# An antibody Fv against Arabidopsis GNAT10

The target was the chloroplastic GCN5-related N-acetyltransferase 10 (GNAT10) of Arabidopsis thaliana.

Target sequence: CASTESLTSLTQNNAAEIELKYLVSQHGWDVRRLNRDDEDEIRRVSLVQAEAFHIPLALFDDFFFMFFQAEVLSALLYKLKNSPPDRYACLVAEQTSETETLSSSSVVGVVDVTAQTESSVLRYFPGVEEYLYVSGLAVSKSQRRKKMASTLLKACDVLCYLWGFKLLALRAYEDDAAARNLYSNAGYSVVETDPLWTSTWIGRKRRVLMSKRFS

Starting Fv, with heavy (HC) and light (LC) chains each numbered sequentially: VH: EVQLVESGGGLVQPGGSLRLSCAASGFTFDDYYIHWVRQAPGKGLEWVAYISSSGSYTYYADSVKGRFTISADTSKNTAYLQMNSLRAEDTAVYYCAREWELPDAFDIWGQGTLVTVSS VL: DIQMTQSPSSLSASVGDRVTITCRASQSISSYLAWYQQKPGKAPKLLIYAASSLQSGVPSRFSGSRSGTDFTLTISSLQPEDFATYYCQQSYSTPYTFGQGTKVEIK

The two are predicted to dock like this:
């Protein structure tokens, strides 16, 4: 059985004419949920994520293990198996074409969206009990600067609306100007920078918490 | 200096055809999308179509779909709008404009070229 | 298609006045909104992108803000060169759409 509650939920709750199959279709990119029943697609997604870790735009949640695609794949399978369909989605981007090719090799960008309740974020948003966290934004190196990342972020907005959340959040390294510009142009604002002493005394890079509110 | 220059406008009868050109200078078409936006006399702005500089993706407003075709010649750094089956309501100044992923807006516009479709 | 409704359609103001123009989207567009200025016989000029970010070279008297689906362009102290027509434009989804324009005239 290939039916999932998240697919059913999206089609049932979609009042906009944005798509019958896709969350967003713009600029030559189609963005949809990962097909969890397609092993080849899951492997392709894990490869895109693993390869992006070598790229300056591998944006947050340290993946130290550049050659551990198996660990990336295992984490993806765990999330797909163990997360409710309206609280986690792996979004994939593929190139728009007249002849829809369903090959897993068509996936060239990915992003994870997860419902969270972490106090490290919620303390800045009185009255908000949960939010969607954007992580793992990865774009195939050959397809950079062609609006794929921004199209993936627009799809996160669509899910936020469809799932009834009021807040999107993410983290980017303070010194990653390209990522910060991408998120700023997408409507994210800086909420908090890690304390200066954590980078100086602990030896780790500082991150910024960024957020985007709806309504 | 970064510029877009439109040309090819003029007077045409209903049902006729016309091809507009949008020549870029001071930058290459690399990762840019080129848009056409039109403005009827005394009216507001209406988005018409866009193309990536490589020509790999195009999209059209419903009002022109099937009649207009956007294309690009990267060797000439020029985009084109082929307008067929022209109607009186297509009378407008046609602007080309540049868009890049950041900002998600039209940062450079041409001066415009007038197309008049008289019955 | 996303409709963008501007108000007012025209206004009269004196140099030095604070001017506010609003634009309402027919659905959520997040912060994917730009403001343009157009003078007679000229092409539009980008003022604001991403709802509130000031384009390079644009005077700081221009500002943009967002509240839900309502967007506001503010000119804090109107100057003689600011008499023009202003348009909002959503870039959230294709087809991109513009508001109908707001003409700012000398009182």
């Amino acid at each position: 059985c290939a039916s999932t509650e998240s697919l059913t939920s999206l089609t049932q709750n979609n009042a906009a004419e944005i798509e019958l199959k896709y969350l967003v279709s713009q600029h030559g990119w189609d963005v949809r949920r990962l097909n969890r029943d397609d092993e080849d697609e899951i492997r392709r997604v894990s490869l895109v994520q693993a390869e992006a870790f070598h790229i300056p735009l591998a944006l947050f949640d340290d993946f130290f293990f550049m050659f551990f695609q198996a660990e990336v794949l295992s984490a993806l399978l765990y999330k797909l198996k163990n997360s409710p369909p309206d609280r986690y989605a792996c979004l994939v981007a593929e190139q728009t074409s007249e002849t829809e090719t369903l090959s897993s090799s068509s996936v060239v960008g990915v992003v994870d969206v997860t419902a969270q309740t972490e106090s490290s974020v919620l303390r800045y948003f009185p009255g908000v009990e949960e939010y969607l966290y954007v992580s793992g934004l990865a774009v195939s190196k050959s397809q950079r600067r062609k609006k794929m990342a921004s199209t993936l972020l627009k799809a996160c907005d669509v899910l936020c609306y469809l799932w009834g959340f009021k807040l999107l959040a993410l983290r980017a390294y303070e010194d990653d100007a390209a990522a910060r510009n991408l998120y700023s142009n997408a409507g994210y604002s800086v909420v908090e920078t890690d304390p200066l002493w954590t980078s100086t005394w602990i030896g780790r890079k500082r991150r910024v918490l960024m957020s985007k509110r709806f309504s | 200096e970064v510029q877009l220059v439109e040309s090819g406008g003029g007077l045409v009868q209903p049902g006729g055809s016309l091809r507009l050109s949008c020549a870029a200078s001071g930058f290459t078409f690399d990762d840019y999308y080129i848009h056409w936006v039109r403005q009827a006399p005394g009216k507001g702005l209406e988005w018409v179509a866009y193309i990536s500089s490589s020509g790999s993706y195009t999209y059209y407003a419903d009002s022109v779909k099937g009649r207009f075709t956007i294309s690009a010649d990267t060797s000439k750094n020029t985009a084109y709008l082929q307008m067929n089956s022209l109607r009186a309501e297509d009378t407008a100044v046609y602007y080309c404009a540049r868009e890049w992923e950041l900002p998600d807006a039209f940062d450079i516009w041409g001066q415009g070229t007038l197309v008049t479709v008289s019955s | 298609d996303i409709q963008m409704t501007q108000s007012p359609s025209s206004l009269s103001a004196s140099v030095g006045d604070r001017v506010t123009i609003t634009c309402r989207a027919s659905q959520s567009i997040s912060s994917y909104l730009a403001w343009y200025q157009q003078k007679p016989g000229k092409a539009p000029k980008l003022l604001i992108y991403a709802a509130s970010s000031l384009q390079s070279g644009v005077p700081s008297r221009f500002s943009g803000s967002r509240s839900g689906t309502d967007f506001t362009l503010t000119i804090s102290s109107l100057q003689p060169e600011d008499f023009a027509t202003y348009y909002c434009q959503q870039s959230y989804s294709t087809p991109y759409t513009f508001g109908q324009g707001t003409k700012v005239e000398i009182k």

Every structure and every effect on binding described here was computed rather than measured.

## The CDR loops

The first variant was HC Asp31Tyr/Glu101Trp. The starting Fv had no reliable placement on GNAT10, so neither acid had an identifiable partner. Computed binding stayed just as poor. Trading these charges for aromatic surface did not settle the pose.

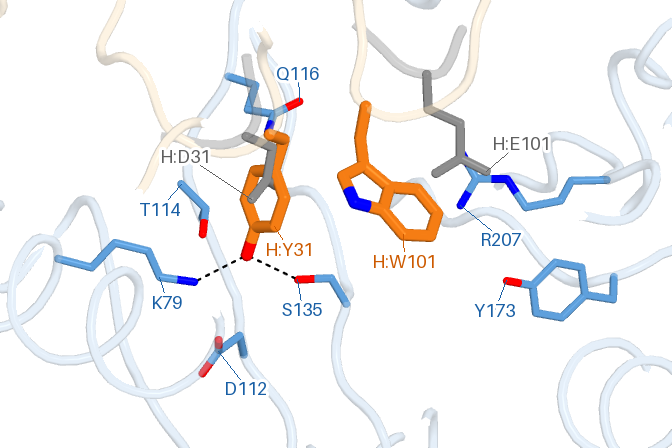
HC Asp31Tyr/Glu101Trp near target Lys79, Tyr173 and Arg207, with the old binder laid onto the new pose, old side chains in gray, new ones in orange and target residues in blue. Only one of the repeated predictions is pictured each time, with dashes for its possible hydrogen bonds; the discussion ignores those that don't recur across predictions.

Next came HC Ser52Asp with LC Ser91Tyr/Ser93Asp, replacing serines whose contacts were likewise undefined. Again computed binding did not move, and the larger side chains left the docking unresolved.

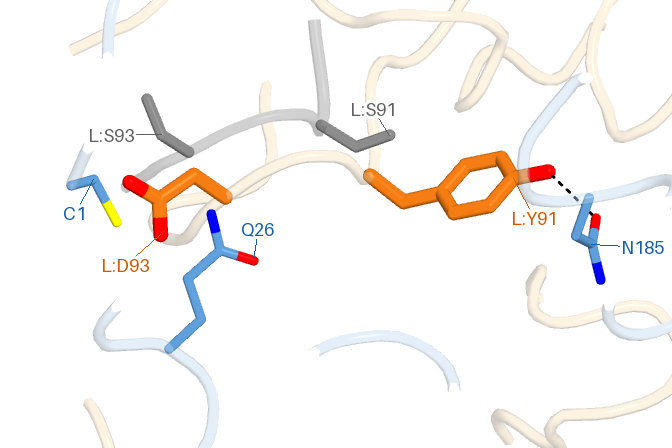
LC Ser91Tyr/Ser93Asp with target Cys1, Gln26 and Asn185.

HC Asp30Ser/Trp100Tyr removed a charge from CDR-H1 and shrank a ring in CDR-H3, neither with an assignable contact. It made no difference to computed binding. The pose remained uncertain, and the starting Fv was still the current lead.

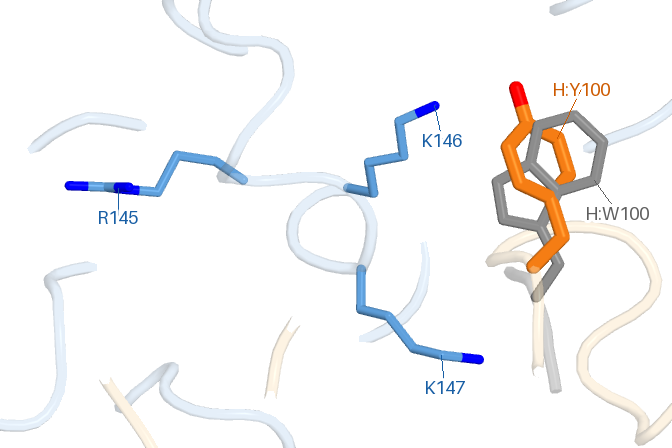
HC Trp100Tyr with target Arg145, Lys146 and Lys147.

## Around CDR-L3 and CDR-L1

HC Asp30Ser was then paired with LC Tyr96Trp, at another position without a defined partner. Computed binding went up, and this variant became the current lead. The Fv now had a definite pose, with LC Trp96 against the target's Gln26 and His27, while HC Ser30 made no lasting contact. The broader ring may have helped seat this version of the Fv, although neither change was tested alone.

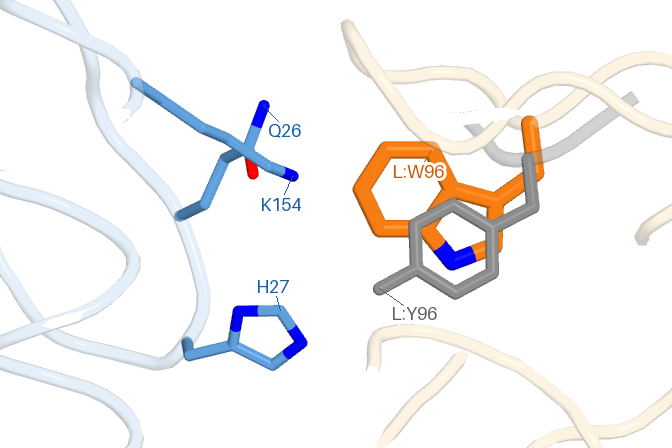
LC Tyr96Trp with target Gln26, His27 and Lys154.

LC Ser30Asp/Trp96Tyr took that indole away from target Gln26 and His27 and replaced a serine that hydrogen-bonded to target Asp157 and Lys212 and touched Phe214. Computed binding went down sharply, and the pose was no longer trustworthy. A carboxylate beside Asp157 would plausibly be repelled, but the reversion at LC 96 could also have been responsible.

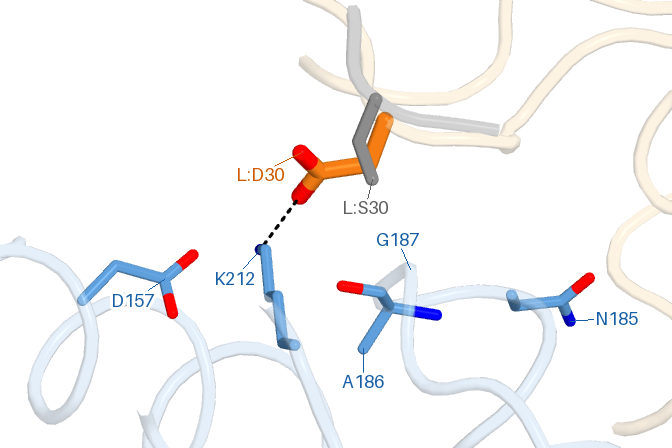
LC Ser30Asp near target Asp157 and Lys212, with the old binder laid onto the new pose.

LC Ser91Tyr/Ser93Asp/Trp96Tyr stayed within CDR-L3. In the current lead, the LC Ser91 backbone bonded to target Lys154, LC Ser93 grazed Gln26, and LC Trp96 covered Gln26 and His27. Here too computed binding went far down. No dependable pose survived, so contacts could not show which change did the damage.

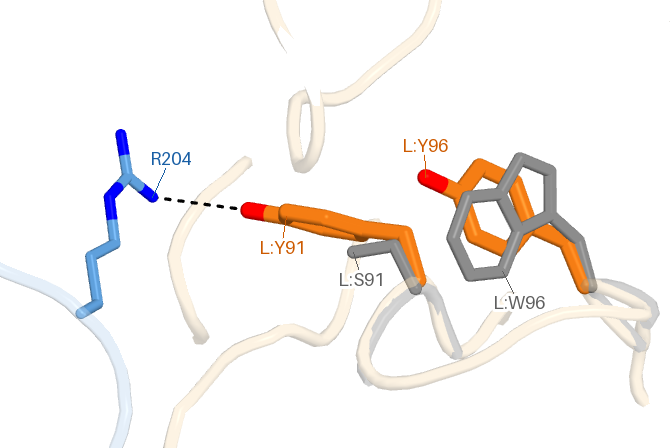
LC Ser91Tyr/Trp96Tyr near target Arg204, with the old binder laid onto the new pose.

## Across both chains

A broader variant combined HC Tyr50Gln/Ser56Lys/Glu101Gln with LC Ser30Tyr/Tyr32Ile. HC Tyr50 had lain against target His27 and bonded to its backbone, HC Ser56 had brushed Glu98, and HC Glu101 had engaged Lys146 and Lys147. LC Ser30 had bridged target Asp157 and Lys212, and LC Tyr32 had rested on Lys154. Together the changes sent computed binding steeply down and left the Fv without a settled position. Losing aromatic packing and crowding a small polar site were both plausible causes.

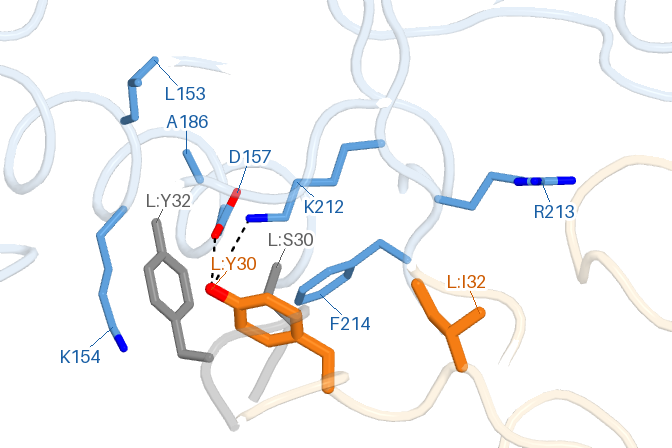
LC Ser30Tyr/Tyr32Ile with target Lys154, Asp157, Lys212 and Phe214.

Another combined HC Ser52Asp/Glu101Asp/Asp104Glu with LC Tyr92Trp/Trp96Tyr. Beforehand, HC Ser52 had no stable partner, HC Glu101 met target Lys146 and Lys147, and HC Asp104 formed salt bridges with Lys147 and Lys154. LC Tyr92 bonded through its backbone to target Gln26, and LC Trp96 lay on Gln26 and His27. Computed binding went up by a large margin, and the whole set was carried forward.

The pose shifted. HC Asp101 bonded to the target's Lys147 backbone and to Ser150, while HC Glu104 kept the salt bridges and also reached Ser150. LC Trp92 spread over Lys154, Asp157 and Val158 on the target helix and added a backbone bond to Lys154. LC Tyr96 still touched target His27, which gained HC Tyr57 as a neighbour and lost HC Tyr33. HC Asp52 found no steady partner. Better coverage of the helix and better placed acids probably contributed, but no single change could be credited. Tryptophan at LC 96 was evidently dispensable in this setting.

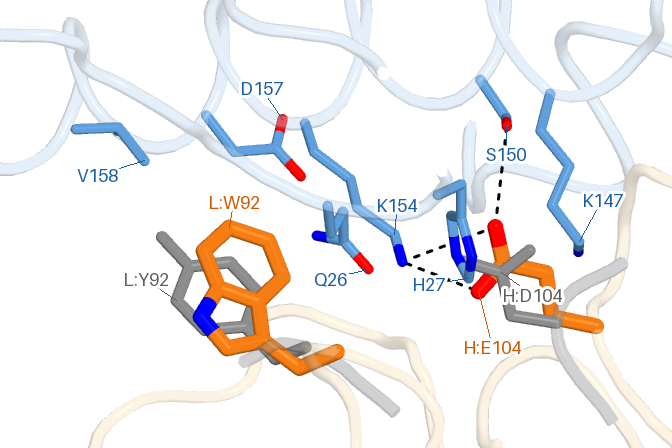
LC Tyr92Trp and HC Asp104Glu with target Gln26, Lys147, Ser150, Lys154, Asp157 and Val158.

## The CDR-H3 tip and CDR-L1

HC Gly55Ser/Leu102Met changed a glycine with no persistent contact and a leucine that nestled among target Ser150, Leu182, Asn185 and Ala186, its backbone bonded to Asn185. Computed binding held about level, so the current lead stayed. HC Met102 covered the same residues without that bond, and HC Ser55 bonded to target Arg145. CDR-H1 gained hydrogen bonds while the CDR-H3 acids lost links to target Lys147 and Ser150, so gains and losses may have cancelled.

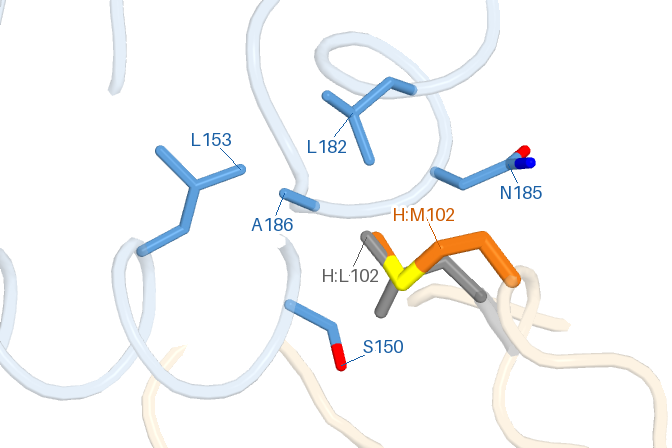
HC Leu102Met with target Ser150, Leu153, Leu182, Asn185 and Ala186.

LC Ser30His was tested alone. The serine had hydrogen-bonded to target Asp157 and Lys212, and through its backbone to Tyr161. This one change took computed binding a long way down. The histidine leaned on target Asp157 and Phe214 but made none of those bonds, and neighbouring LC Ser28 and Ser31 lost contacts too. The site seemed to need a small hydroxyl side chain, consistent with the earlier variants carrying aspartate or tyrosine there.

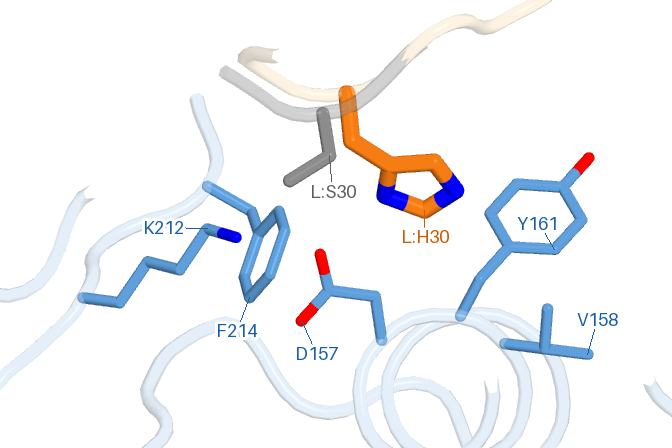
LC Ser30His with target Asp157, Tyr161, Lys212 and Phe214.

LC Tyr32Trp enlarged the ring resting on target Lys154. Computed binding was essentially unchanged, and the current lead stood. The indole also reached target Ser150 and Ala186 and hydrogen-bonded to Asp157, while HC Leu102 lost its packing against Asn185. The contacts did not clearly explain why the wider footprint brought no benefit.

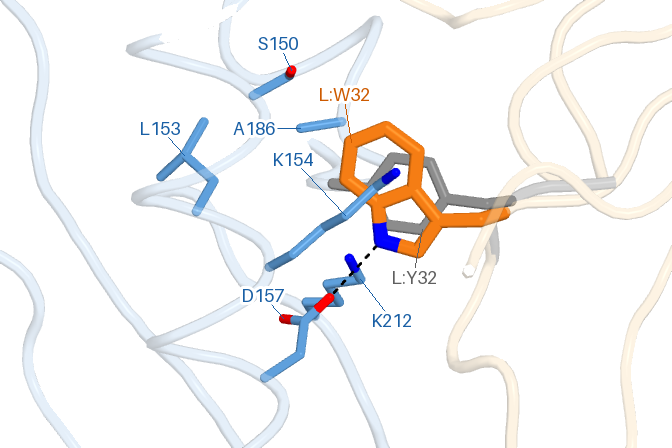
LC Tyr32Trp with target Ser150, Lys154, Asp157 and Ala186.

In LC Ser28Thr/Ser93Asp, the first serine had touched target Tyr161 and the second had only skimmed Gln26. Computed binding remained much the same, and neither change was kept. Each new residue hydrogen-bonded to the same neighbour, but such bonds may have done little more than replace bonds to water.

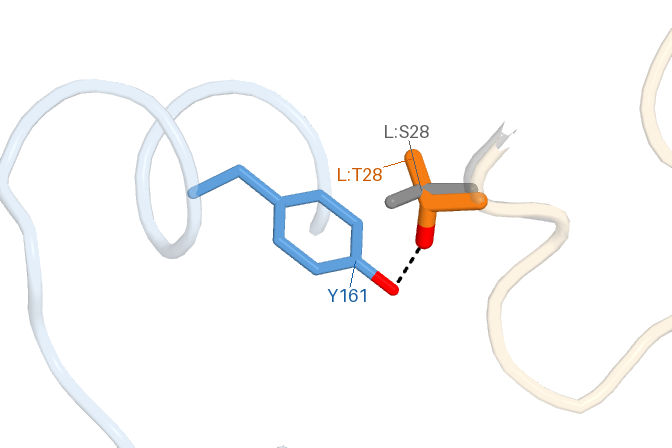
LC Ser28Thr with target Tyr161.

HC Leu102Met was then combined with LC Ser31Thr/Tyr32Trp. The leucine had sat between the target helices bearing Ser150 and Leu182, the serine had bonded to target Lys212 and the Ala186 backbone, and the tyrosine had lain on Lys154. With these changes computed binding went up, giving a new current lead.

HC Met102 extended its reach to target Ala149. LC Thr31 kept the serine's bonds and added packing against Lys212, while LC Trp32 again spanned Ser150, Lys154 and Ala186 and bonded to Asp157. HC Asp101 lost its bond to Ser150. The methionine and tryptophan had each appeared in a neutral variant, so small packing gains may have added up, although the threonine, never tested alone, could have mattered most.

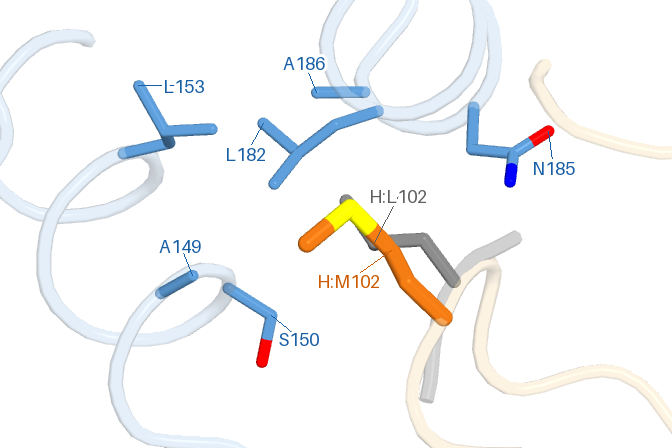
HC Leu102Met with target Ala149, Ser150, Leu182, Asn185 and Ala186.

LC Trp32Ile put a branched aliphatic side chain in place of the indole that contacted target Ser150, Lys154, Asp157 and Ala186. Computed binding went down heavily. The isoleucine made no sustained contact, the pose shifted, and HC Tyr33, Tyr57 and Asp101 lost interactions despite new ones forming elsewhere. Since tyrosine and tryptophan had both served here, a flat ring able to reach Lys154 was probably what counted.

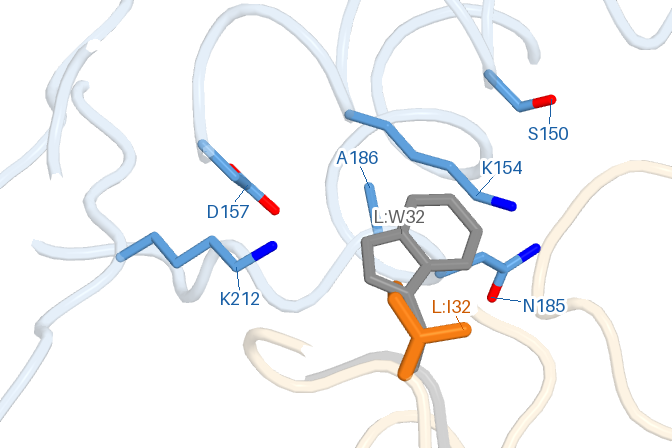
LC Trp32Ile with target Ser150, Lys154, Asp157 and Ala186.

## The whole interface

The best design overall carried HC Asp30Ser/Ser52Asp/Glu101Asp/Leu102Met/Asp104Glu and LC Ser31Thr/Tyr32Trp/Tyr92Trp, with LC 96 back at tyrosine. Its computed binding was far above that of the starting Fv, and its interface was confidently predicted.

Final sequence: VH: EVQLVESGGGLVQPGGSLRLSCAASGFTFSDYYIHWVRQAPGKGLEWVAYIDSSGSYTYYADSVKGRFTISADTSKNTAYLQMNSLRAEDTAVYYCAREWDMPEAFDIWGQGTLVTVSS VL: DIQMTQSPSSLSASVGDRVTITCRASQSISTWLAWYQQKPGKAPKLLIYAASSLQSGVPSRFSGSRSGTDFTLTISSLQPEDFATYYCQQSWSTPYTFGQGTKVEIK

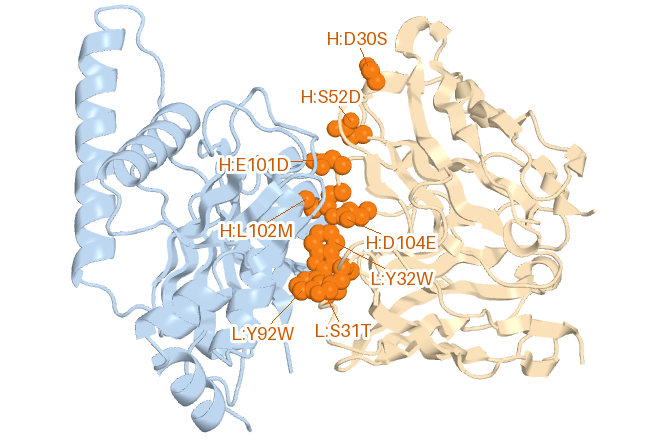
The final complex, with GNAT10 in pale blue, the Fv in pale orange and side chains that differ from the start as orange spheres.

The predictions favored a binder that covered the target helix around Ser150, Lys154 and Asp157 with aromatic rings: tyrosine or tryptophan at LC 32 and, in the best combination, tryptophan at LC 92. Acids at HC 99, 101 and 104 complemented target Lys147 and Lys154, while HC Asp31 paired with Arg145. Leucine or methionine at HC 102 fitted against target Leu182 and Ala186, and tyrosines at HC 50, HC 57 and LC 96 surrounded His27. Near target Asp157 and Lys212, the preference was for small hydroxyl residues, with serine at LC 30 and serine or threonine at LC 31.

The clearest things to avoid, each shown by a single change, were a bulkier residue such as histidine at LC 30 and loss of the ring at LC 32. Extra hydrogen bonds from HC 55, LC 28 and LC 93 brought no predicted advantage in the variants that carried them.